# Point mutations in a minibinder against a Roseateles TonB C-terminal domain-containing protein

A loop leucine, contacted through both its side chain and its backbone, lay at the centre of the modelled site on the target, a TonB C-terminal domain-containing protein from Roseateles. A methionine sat next to it, and arginines on a nearby strand gave the site a positively charged edge.

Target sequence, possibly a single domain of the protein: MNRCAIAALFAAAAVSLSAHAQTHRPFTPQTLRGELVVQQSPDVTLNGKAARMAPGARLRSDAHMLLPPGSVAGQKLTVHYTLDPNGLLMDVWVLNSAELANKTWPRTAQEAATWAFDPATQTWLKR

Starting 83-residue minibinder: SEEAMRELYEKYKDVIEAFSEEQKEILQLQKDYYEEAVKKGNKGLVAYLEWLMGYHAENPGGDVAELKRDTLQNVDFYEKKAQ

The predicted pose of the binder on its target:
Amino acid sequence: MNRCAIAALFAAAAVSLSAHAQTHRPFTPQTLRGELVVQQSPDVTLNGKAARMAPGARLRSDAHMLLPPGSVAGQKLTVHYTLDPNGLLMDVWVLNSAELANKTWPRTAQEAATWAFDPATQTWLKR
Amino acid sequence: SEEAMRELYEKYKDVIEAFSEEQKEILQLQKDYYEEAVKKGNKGLVAYLEWLMGYHAENPGGDVAELKRDTLQNVDFYEKKAQ
């Protein structure tokens, strides 16, 4: 590959890297998808029903930044989340574009327990 | 602001006094960035670090390395946003 082709490749790669800034995070099979609205931390609604964030719960943006929950109060967010043993929200991730494009994800604990999960591809097989 | 820092330290005095050396080191890192953000007038970073120092004090059993990464990542974000 000559020097001109290498220079063009680097320029194209720089533009492409900007376009691919969001990547699919590696979620666990206990992770559910839902709609979250932060009311007044730690109180939220999850799928239209009253819910609560655990002490020390983490809310992360679509860029994986740790967010103050109050900074997104009132916003309707599509999230992945986990629950602690008491049913409180423990980790919450606002989904990025790559994750939103992955349409098949359990929304209930029963679905997650029934469906088969491939952690390498982050895909589910409904059963 | 200086008043916000004083209020934070007063509110969390007992917890902060019980911090491990690693936790104190991260708190100092956050304070150093806070003071610089105030000097530069980076109001977004000032507000974020005020929240983050309170979060750190309320979660003293948290993962220290993760908190350090979160601190540095958010400082970088808010400094680039201000440019």

All structures and binding outcomes were computed predictions, and none was checked by experiment.

In the starting model, binder helix 3 presented Tyr48, Trp51 and Tyr55 to the target stretch from Leu66 to Pro69, and binder Asn59, in the following loop, reached target Gly56. Binder helix 4 set Glu66 and Asp70 against the charged edge formed by target Arg58 and Arg60, and Asn74 and Phe77 against target Met65. Each mutant was compared with the parent sequence, meaning the best-ranked design at that point.

## p.Gln73Met

The predicted binding verdict on p.Gln73Met was unfavorable. Binder Gln73, on helix 4, had only grazed target Ala63, His64 and Met65, and the mutant could not be placed reliably on the target. Methionine removed a polar amide, but such light contacts did not explain the decline. The starting design remained the parent sequence.

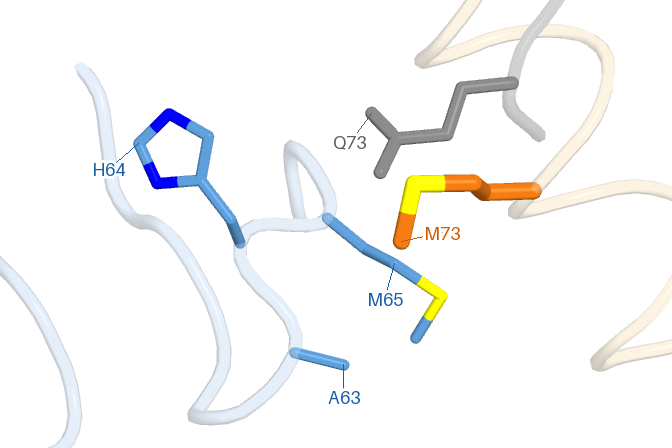
Close-up of p.Gln73Met, with the old side chain in gray, the new one in orange, and target Ala63, His64 and Met65 in blue. These views use one predicted model apiece and draw its polar contacts as dashes; only those that persist from model to model count as bonds in the text.

## p.His56Phe

With p.His56Phe, the binder was expected to hold the target much as before. Neither histidine nor the more hydrophobic phenylalanine made a persistent target contact from this helix 3 position, which probably explained the tolerance. His56 was retained.

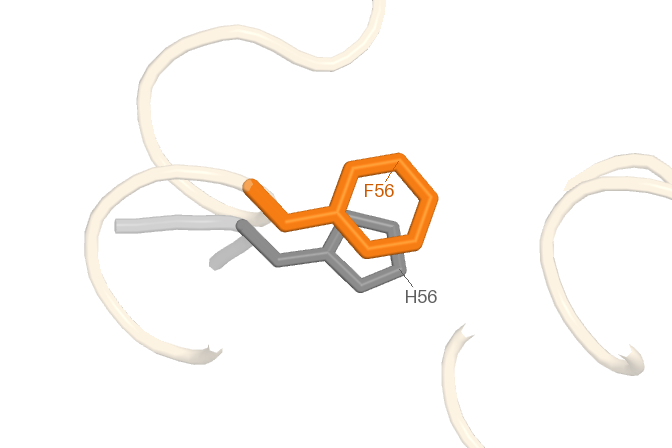
Close-up of p.His56Phe, with no target residue near enough to be drawn.

## p.Gly62Leu

Overall, p.Gly62Leu pushed predicted binding upward. The glycine, in a binder loop, had no lasting contact with the target, whereas leucine brushed target Gly56 and Arg58. The added side chain may have covered a little surface or restricted a flexible loop, although the contacts were too light to establish either. This mutant became the parent sequence.

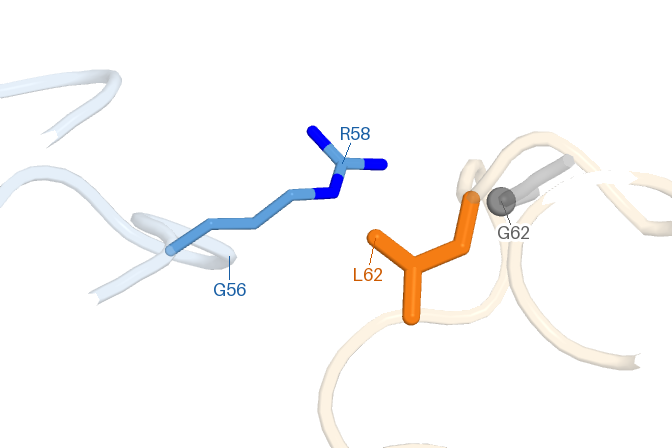
The p.Gly62Leu mutation beside target Gly56 and Arg58.

## p.Gln73Glu

For p.Gln73Glu, the computed verdict was weaker binding. In the new parent sequence, binder Gln73 rested against target Met65, and glutamate kept no regular target contact. Because the two side chains are similar in shape, the likely cost was a negative charge beside a nonpolar methionine. The mutation was discarded.

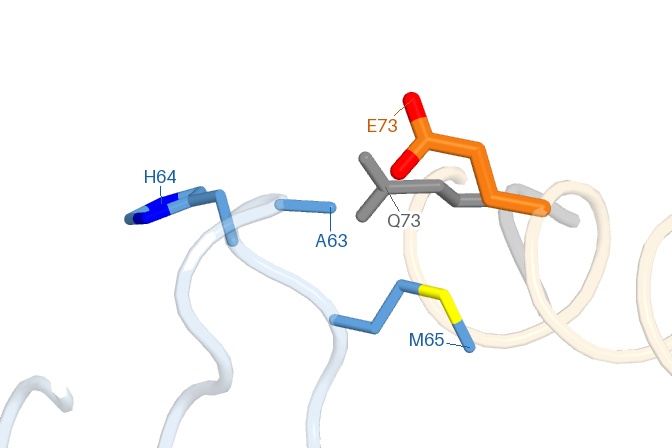
The p.Gln73Glu mutation with target Ala63, His64 and Met65.

## p.Trp51Leu

With p.Trp51Leu, the binder was predicted to bind far less avidly. The indole of binder Trp51, on helix 3, had spread across target Leu66, Leu67, Pro68 and Pro69, and no dependable complex emerged for the mutant. Leucine preserved hydrophobicity but presumably lacked the broad, flat face needed to cover this patch. Trp51 stayed.

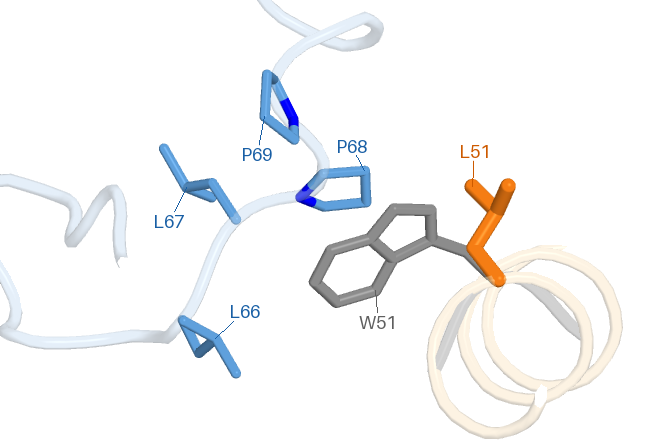
The p.Trp51Leu mutant laid onto the earlier design's pose, with target Leu66, Leu67, Pro68 and Pro69.

## p.Asn74Phe

The p.Asn74Phe mutation drove modelled binding sharply downward. Binder Asn74, on helix 4, had lain against target Met65, while the mutant's position on the target was uncertain. A bulky ring without hydrogen-bonding groups may have fitted poorly where a compact amide approached the target loop. The parent sequence was unchanged.

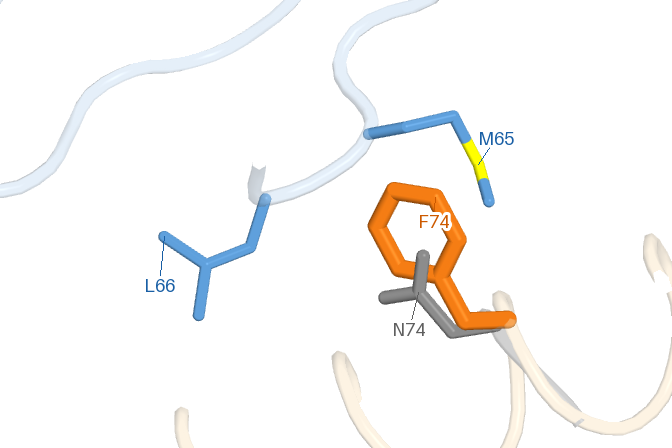
The p.Asn74Phe mutant superimposed on the earlier design's pose, with target Met65 and Leu66.

## p.Asn59Glu

The verdict on p.Asn59Glu was much poorer predicted binding. Binder Asn59 had hydrogen-bonded from its loop to the backbone of target Gly56, and the mutant gave no trustworthy arrangement of the chains. Glutamate is longer and charged and lacks the amide's hydrogen-bond donor, so it probably could not reproduce that link. Asn59 was kept.

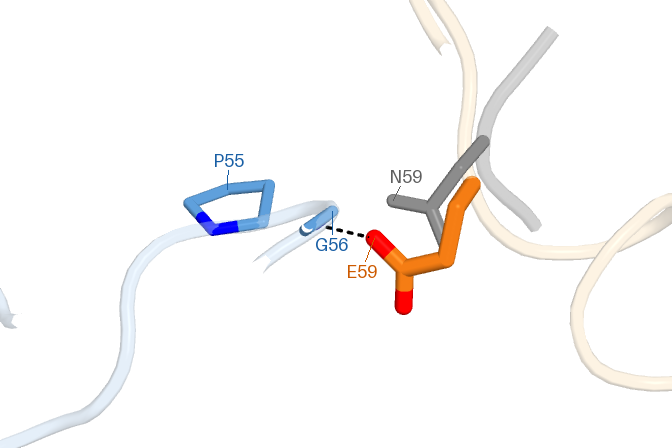
Close-up of p.Asn59Glu with target Pro55 and Gly56.

## p.Phe77His

With p.Phe77His, the binder was expected to bind the target more avidly. Both rings leaned on target Met65 from binder helix 4, so the contacts did not account for the gain. The smaller, more polar imidazole may have suited the margin of the interface better. His77 joined Leu62 in the parent sequence.

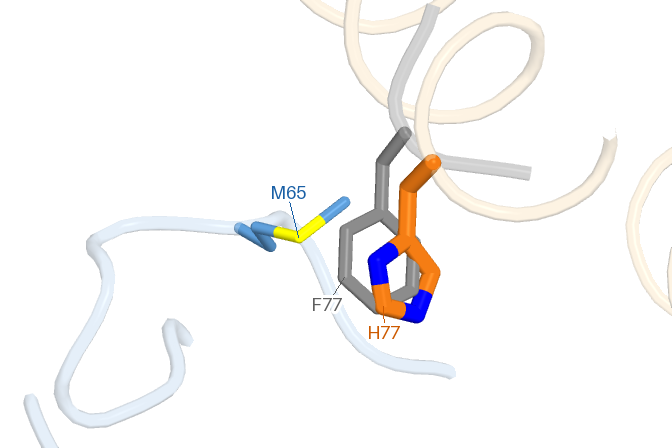
The p.Phe77His mutation next to target Met65.

## p.Trp51Phe

The p.Trp51Phe mutation sent predicted binding steeply downward. Binder Trp51 had again covered target Leu66 through Pro69, and the phenylalanine mutant had no well-defined binding mode. Together with the leucine result, this suggested that neither hydrophobicity nor aromaticity was sufficient, and that the size and shape of the indole mattered. The mutation was not adopted.

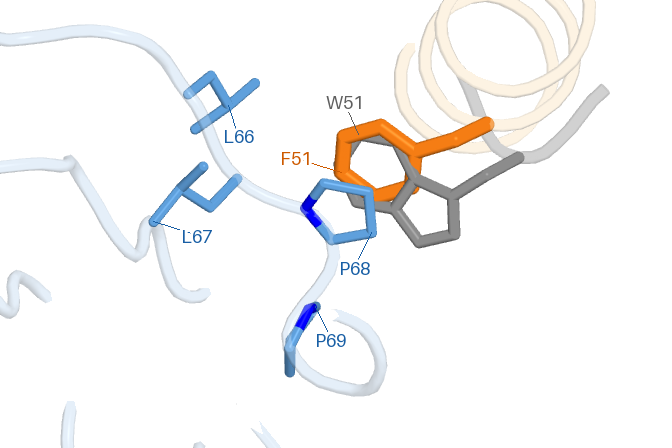
Close-up of p.Trp51Phe with target Leu66, Leu67, Pro68 and Pro69.

## p.Tyr48Phe

For p.Tyr48Phe, the computed binding verdict was a large improvement. Binder Tyr48, on helix 3, had packed against target Pro68 and hydrogen-bonded to the backbone of target Leu66. Phenylalanine kept the proline contact but gave up the hydrogen bond, and binder Trp51 also lost contact with target Leu67.

These losses did not themselves explain the gain. Burying a hydroxyl costs it interactions with water, and its bond to the target may not have repaid that cost. In the resulting model, the backbone of target Leu66 still had a partner in binder Asn74. Phe48 was carried forward with Leu62 and His77.

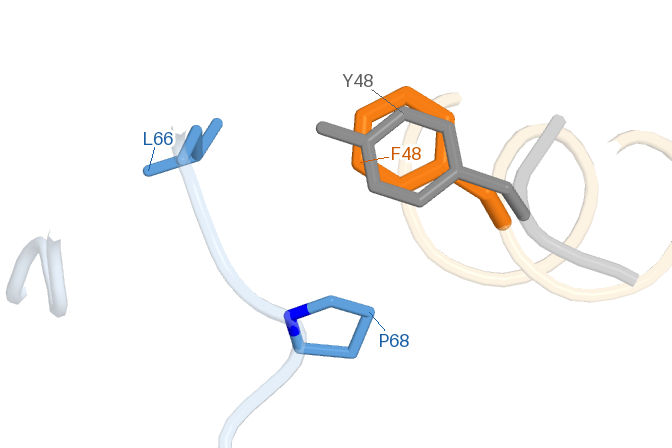
The p.Tyr48Phe mutation with target Leu66 and Pro68.

## p.Asn74Thr

With p.Asn74Thr, the binder was predicted to hold the target far less tightly. Threonine preserved the packing of binder Asn74 against target Met65 but lost the hydrogen bond to the backbone of target Leu66. Its shorter, branched side chain probably could not reach that backbone, and the earlier phenylalanine had no polar group to offer it. Asn74 remained.

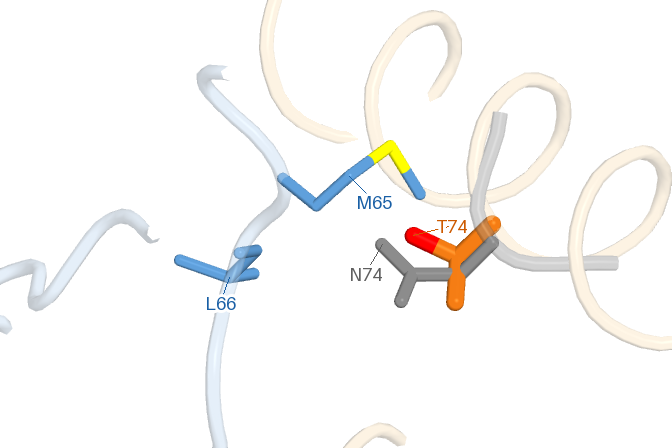
Close-up of p.Asn74Thr with target Met65 and Leu66.

## p.Glu66Thr

In essence, p.Glu66Thr moved predicted binding neither up nor down. Binder Glu66, on helix 4, had formed salt bridges with target Arg58 and Arg60, which threonine only skimmed. Charge pairs exposed to water often yield little net benefit, which may explain why these were dispensable. The parent sequence kept Glu66.

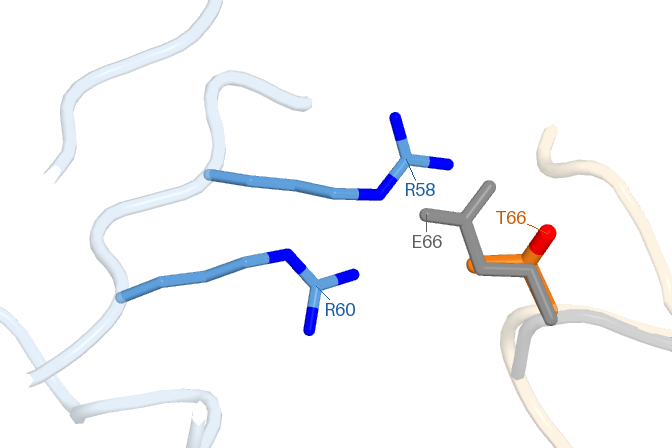
The p.Glu66Thr mutation beside target Arg58 and Arg60.

## p.Asn74His

The modelled verdict on p.Asn74His was that binding worsened. Like binder Asn74, histidine contacted target Met65 and hydrogen-bonded to the backbone of target Leu66. It also packed against that leucine, and the binder shifted on the target. Keeping the bond may have made the penalty milder than with threonine or phenylalanine, while the ring's bulk may have forced a less favorable fit. The mutant was set aside.

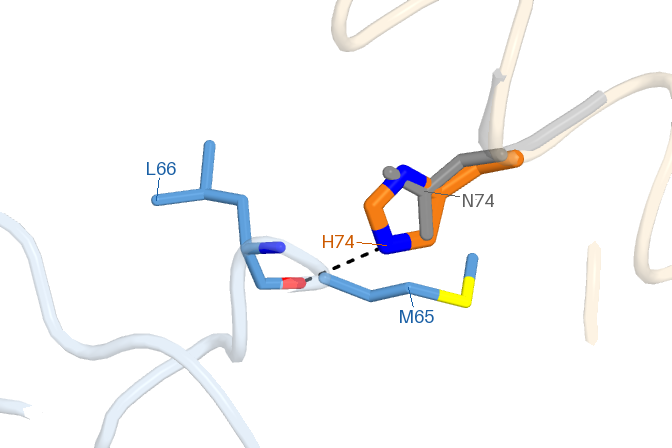
Close-up of p.Asn74His, with the old binder laid onto the new pose beside target Met65 and Leu66.

## p.Leu52Gly

With p.Leu52Gly, expected affinity stayed about the same. Binder Leu52, on helix 3, had made only glancing contact with target Leu66, and glycine made none that persisted. The side chain apparently contributed little to the interface, though glycine is generally a poor helix former. Leu52 was retained.

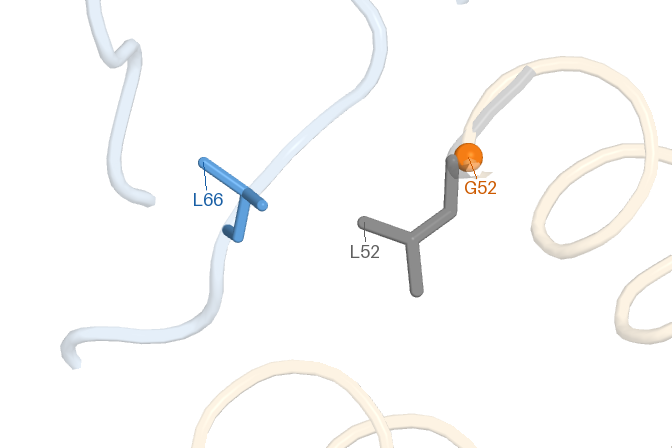
The p.Leu52Gly mutation near target Leu66.

## p.Tyr55Phe

On balance, p.Tyr55Phe left computed binding where it was. In this parent sequence, binder Tyr55 on helix 3 lay against target Gly56 and hydrogen-bonded to its backbone. Phenylalanine kept only the packing, implying that the hydroxyl gave little net advantage. The mutation was not carried forward.

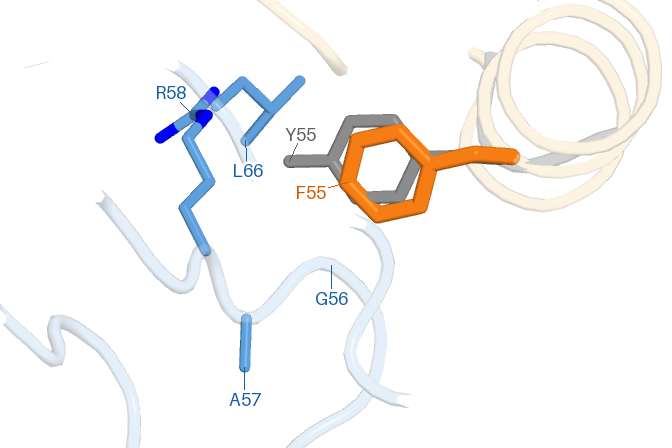
Close-up of p.Tyr55Phe with target Gly56, Ala57, Arg58 and Leu66.

## p.Arg69Glu

The verdict on p.Arg69Glu was that predicted binding held steady. Neither side chain engaged the target consistently from this position on binder helix 4. A negative charge could in principle complement the target's arginines, but this one found no partner. Arg69 stayed in the parent sequence.

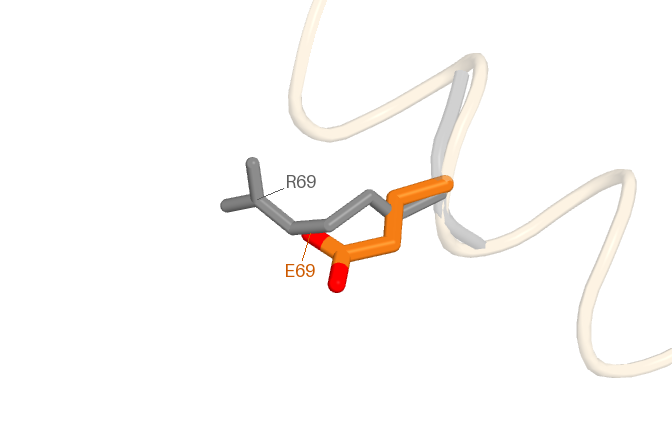
The p.Arg69Glu mutation, with no target residue close enough to appear.

## p.Gln73Met in the updated parent sequence

With p.Gln73Met, the binder was now expected to bind about as well as before. Glutamine and methionine both rested against target Met65, so an uncharged replacement seemed acceptable. The same mutation had been unfavorable in the starting design, suggesting that its effect depended on the intervening mutations, although none could be singled out. Gln73 was kept.

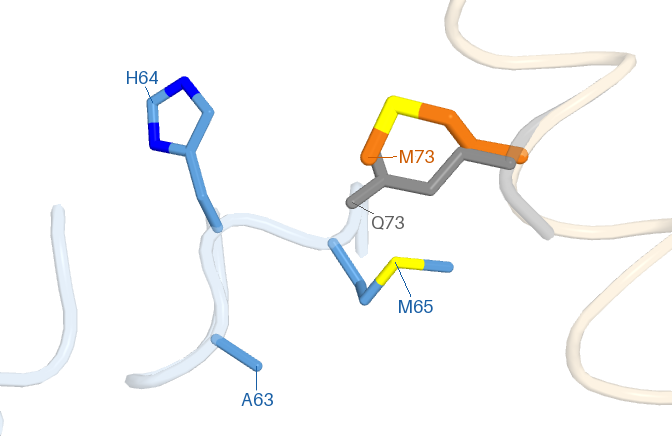
Close-up of p.Gln73Met with target Ala63, His64 and Met65.

## p.Glu25Lys

Essentially, p.Glu25Lys pushed modelled binding in neither direction. This position on binder helix 2 had no sustained target contact with either charge and was probably too remote to matter. The parent sequence was unchanged.

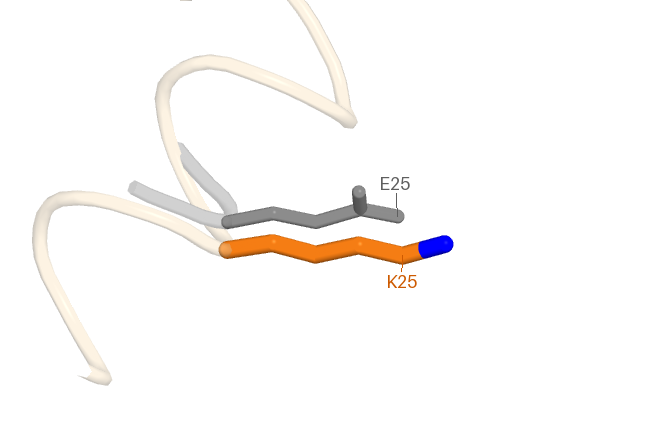
The p.Glu25Lys mutation, with no target residue within drawing range.

## p.Leu62Phe

For p.Leu62Phe, the predicted verdict was a loss of binding strength. Binder Leu62 had lightly touched target Gly56, whereas phenylalanine pressed against target Arg58. The firmer contact did not explain the decline. Since leucine had also outranked glycine, this binder loop may have favored a moderately sized aliphatic side chain. Leu62 was retained.

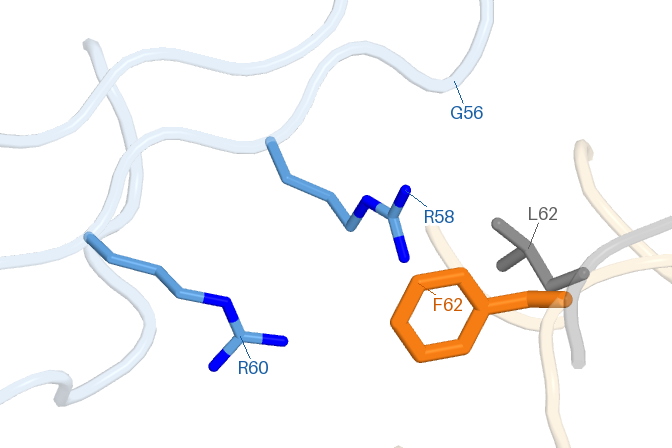
Close-up of p.Leu62Phe with target Gly56, Arg58 and Arg60.

## The combination of p.Tyr48Phe, p.Gly62Leu and p.Phe77His

The best design in the series carried p.Tyr48Phe, p.Gly62Leu and p.Phe77His. It ranked far above the starting design, and its interface was predicted with confidence.

Final sequence: SEEAMRELYEKYKDVIEAFSEEQKEILQLQKDYYEEAVKKGNKGLVAFLEWLMGYHAENPGLDVAELKRDTLQNVDHYEKKAQ

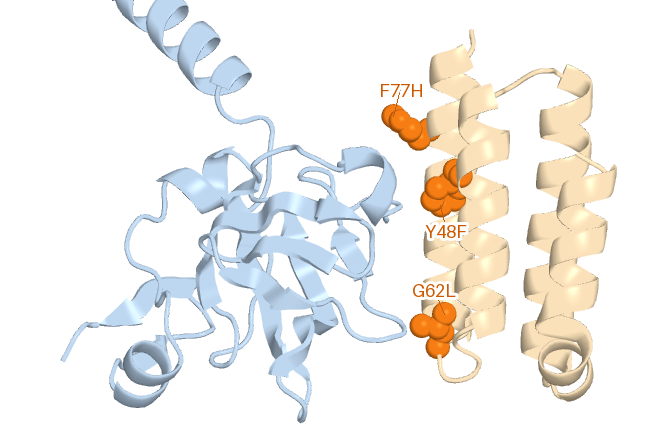
The whole final complex, with the target in pale blue, the binder in pale orange, and side chains that differ from the start as orange spheres.

## What the predictions favored against this target

The predictions favored broad aromatic coverage of target Leu66, Pro68 and Pro69, with tryptophan at binder position 51 and phenylalanine in preference to tyrosine at 48. They also favored compact amides bonded to the target backbone, namely binder Asn59 at target Gly56 and binder Asn74 at target Leu66. Around target Met65, binder position 77 did better with histidine and position 73 with an uncharged side chain, while leucine was the best residue tried at binder position 62.

Binder Asp70 formed a salt bridge with target Arg60 and contacted target Leu66, but its importance was untested. The salt bridges of binder Glu66 and the hydroxyl of binder Tyr55 appeared individually dispensable, and mutations at binder positions 25, 52, 56 and 69 made little difference. The models argued against smaller side chains at binder position 51, glutamate at 59 or 73, phenylalanine at 62, and every replacement tried for Asn74.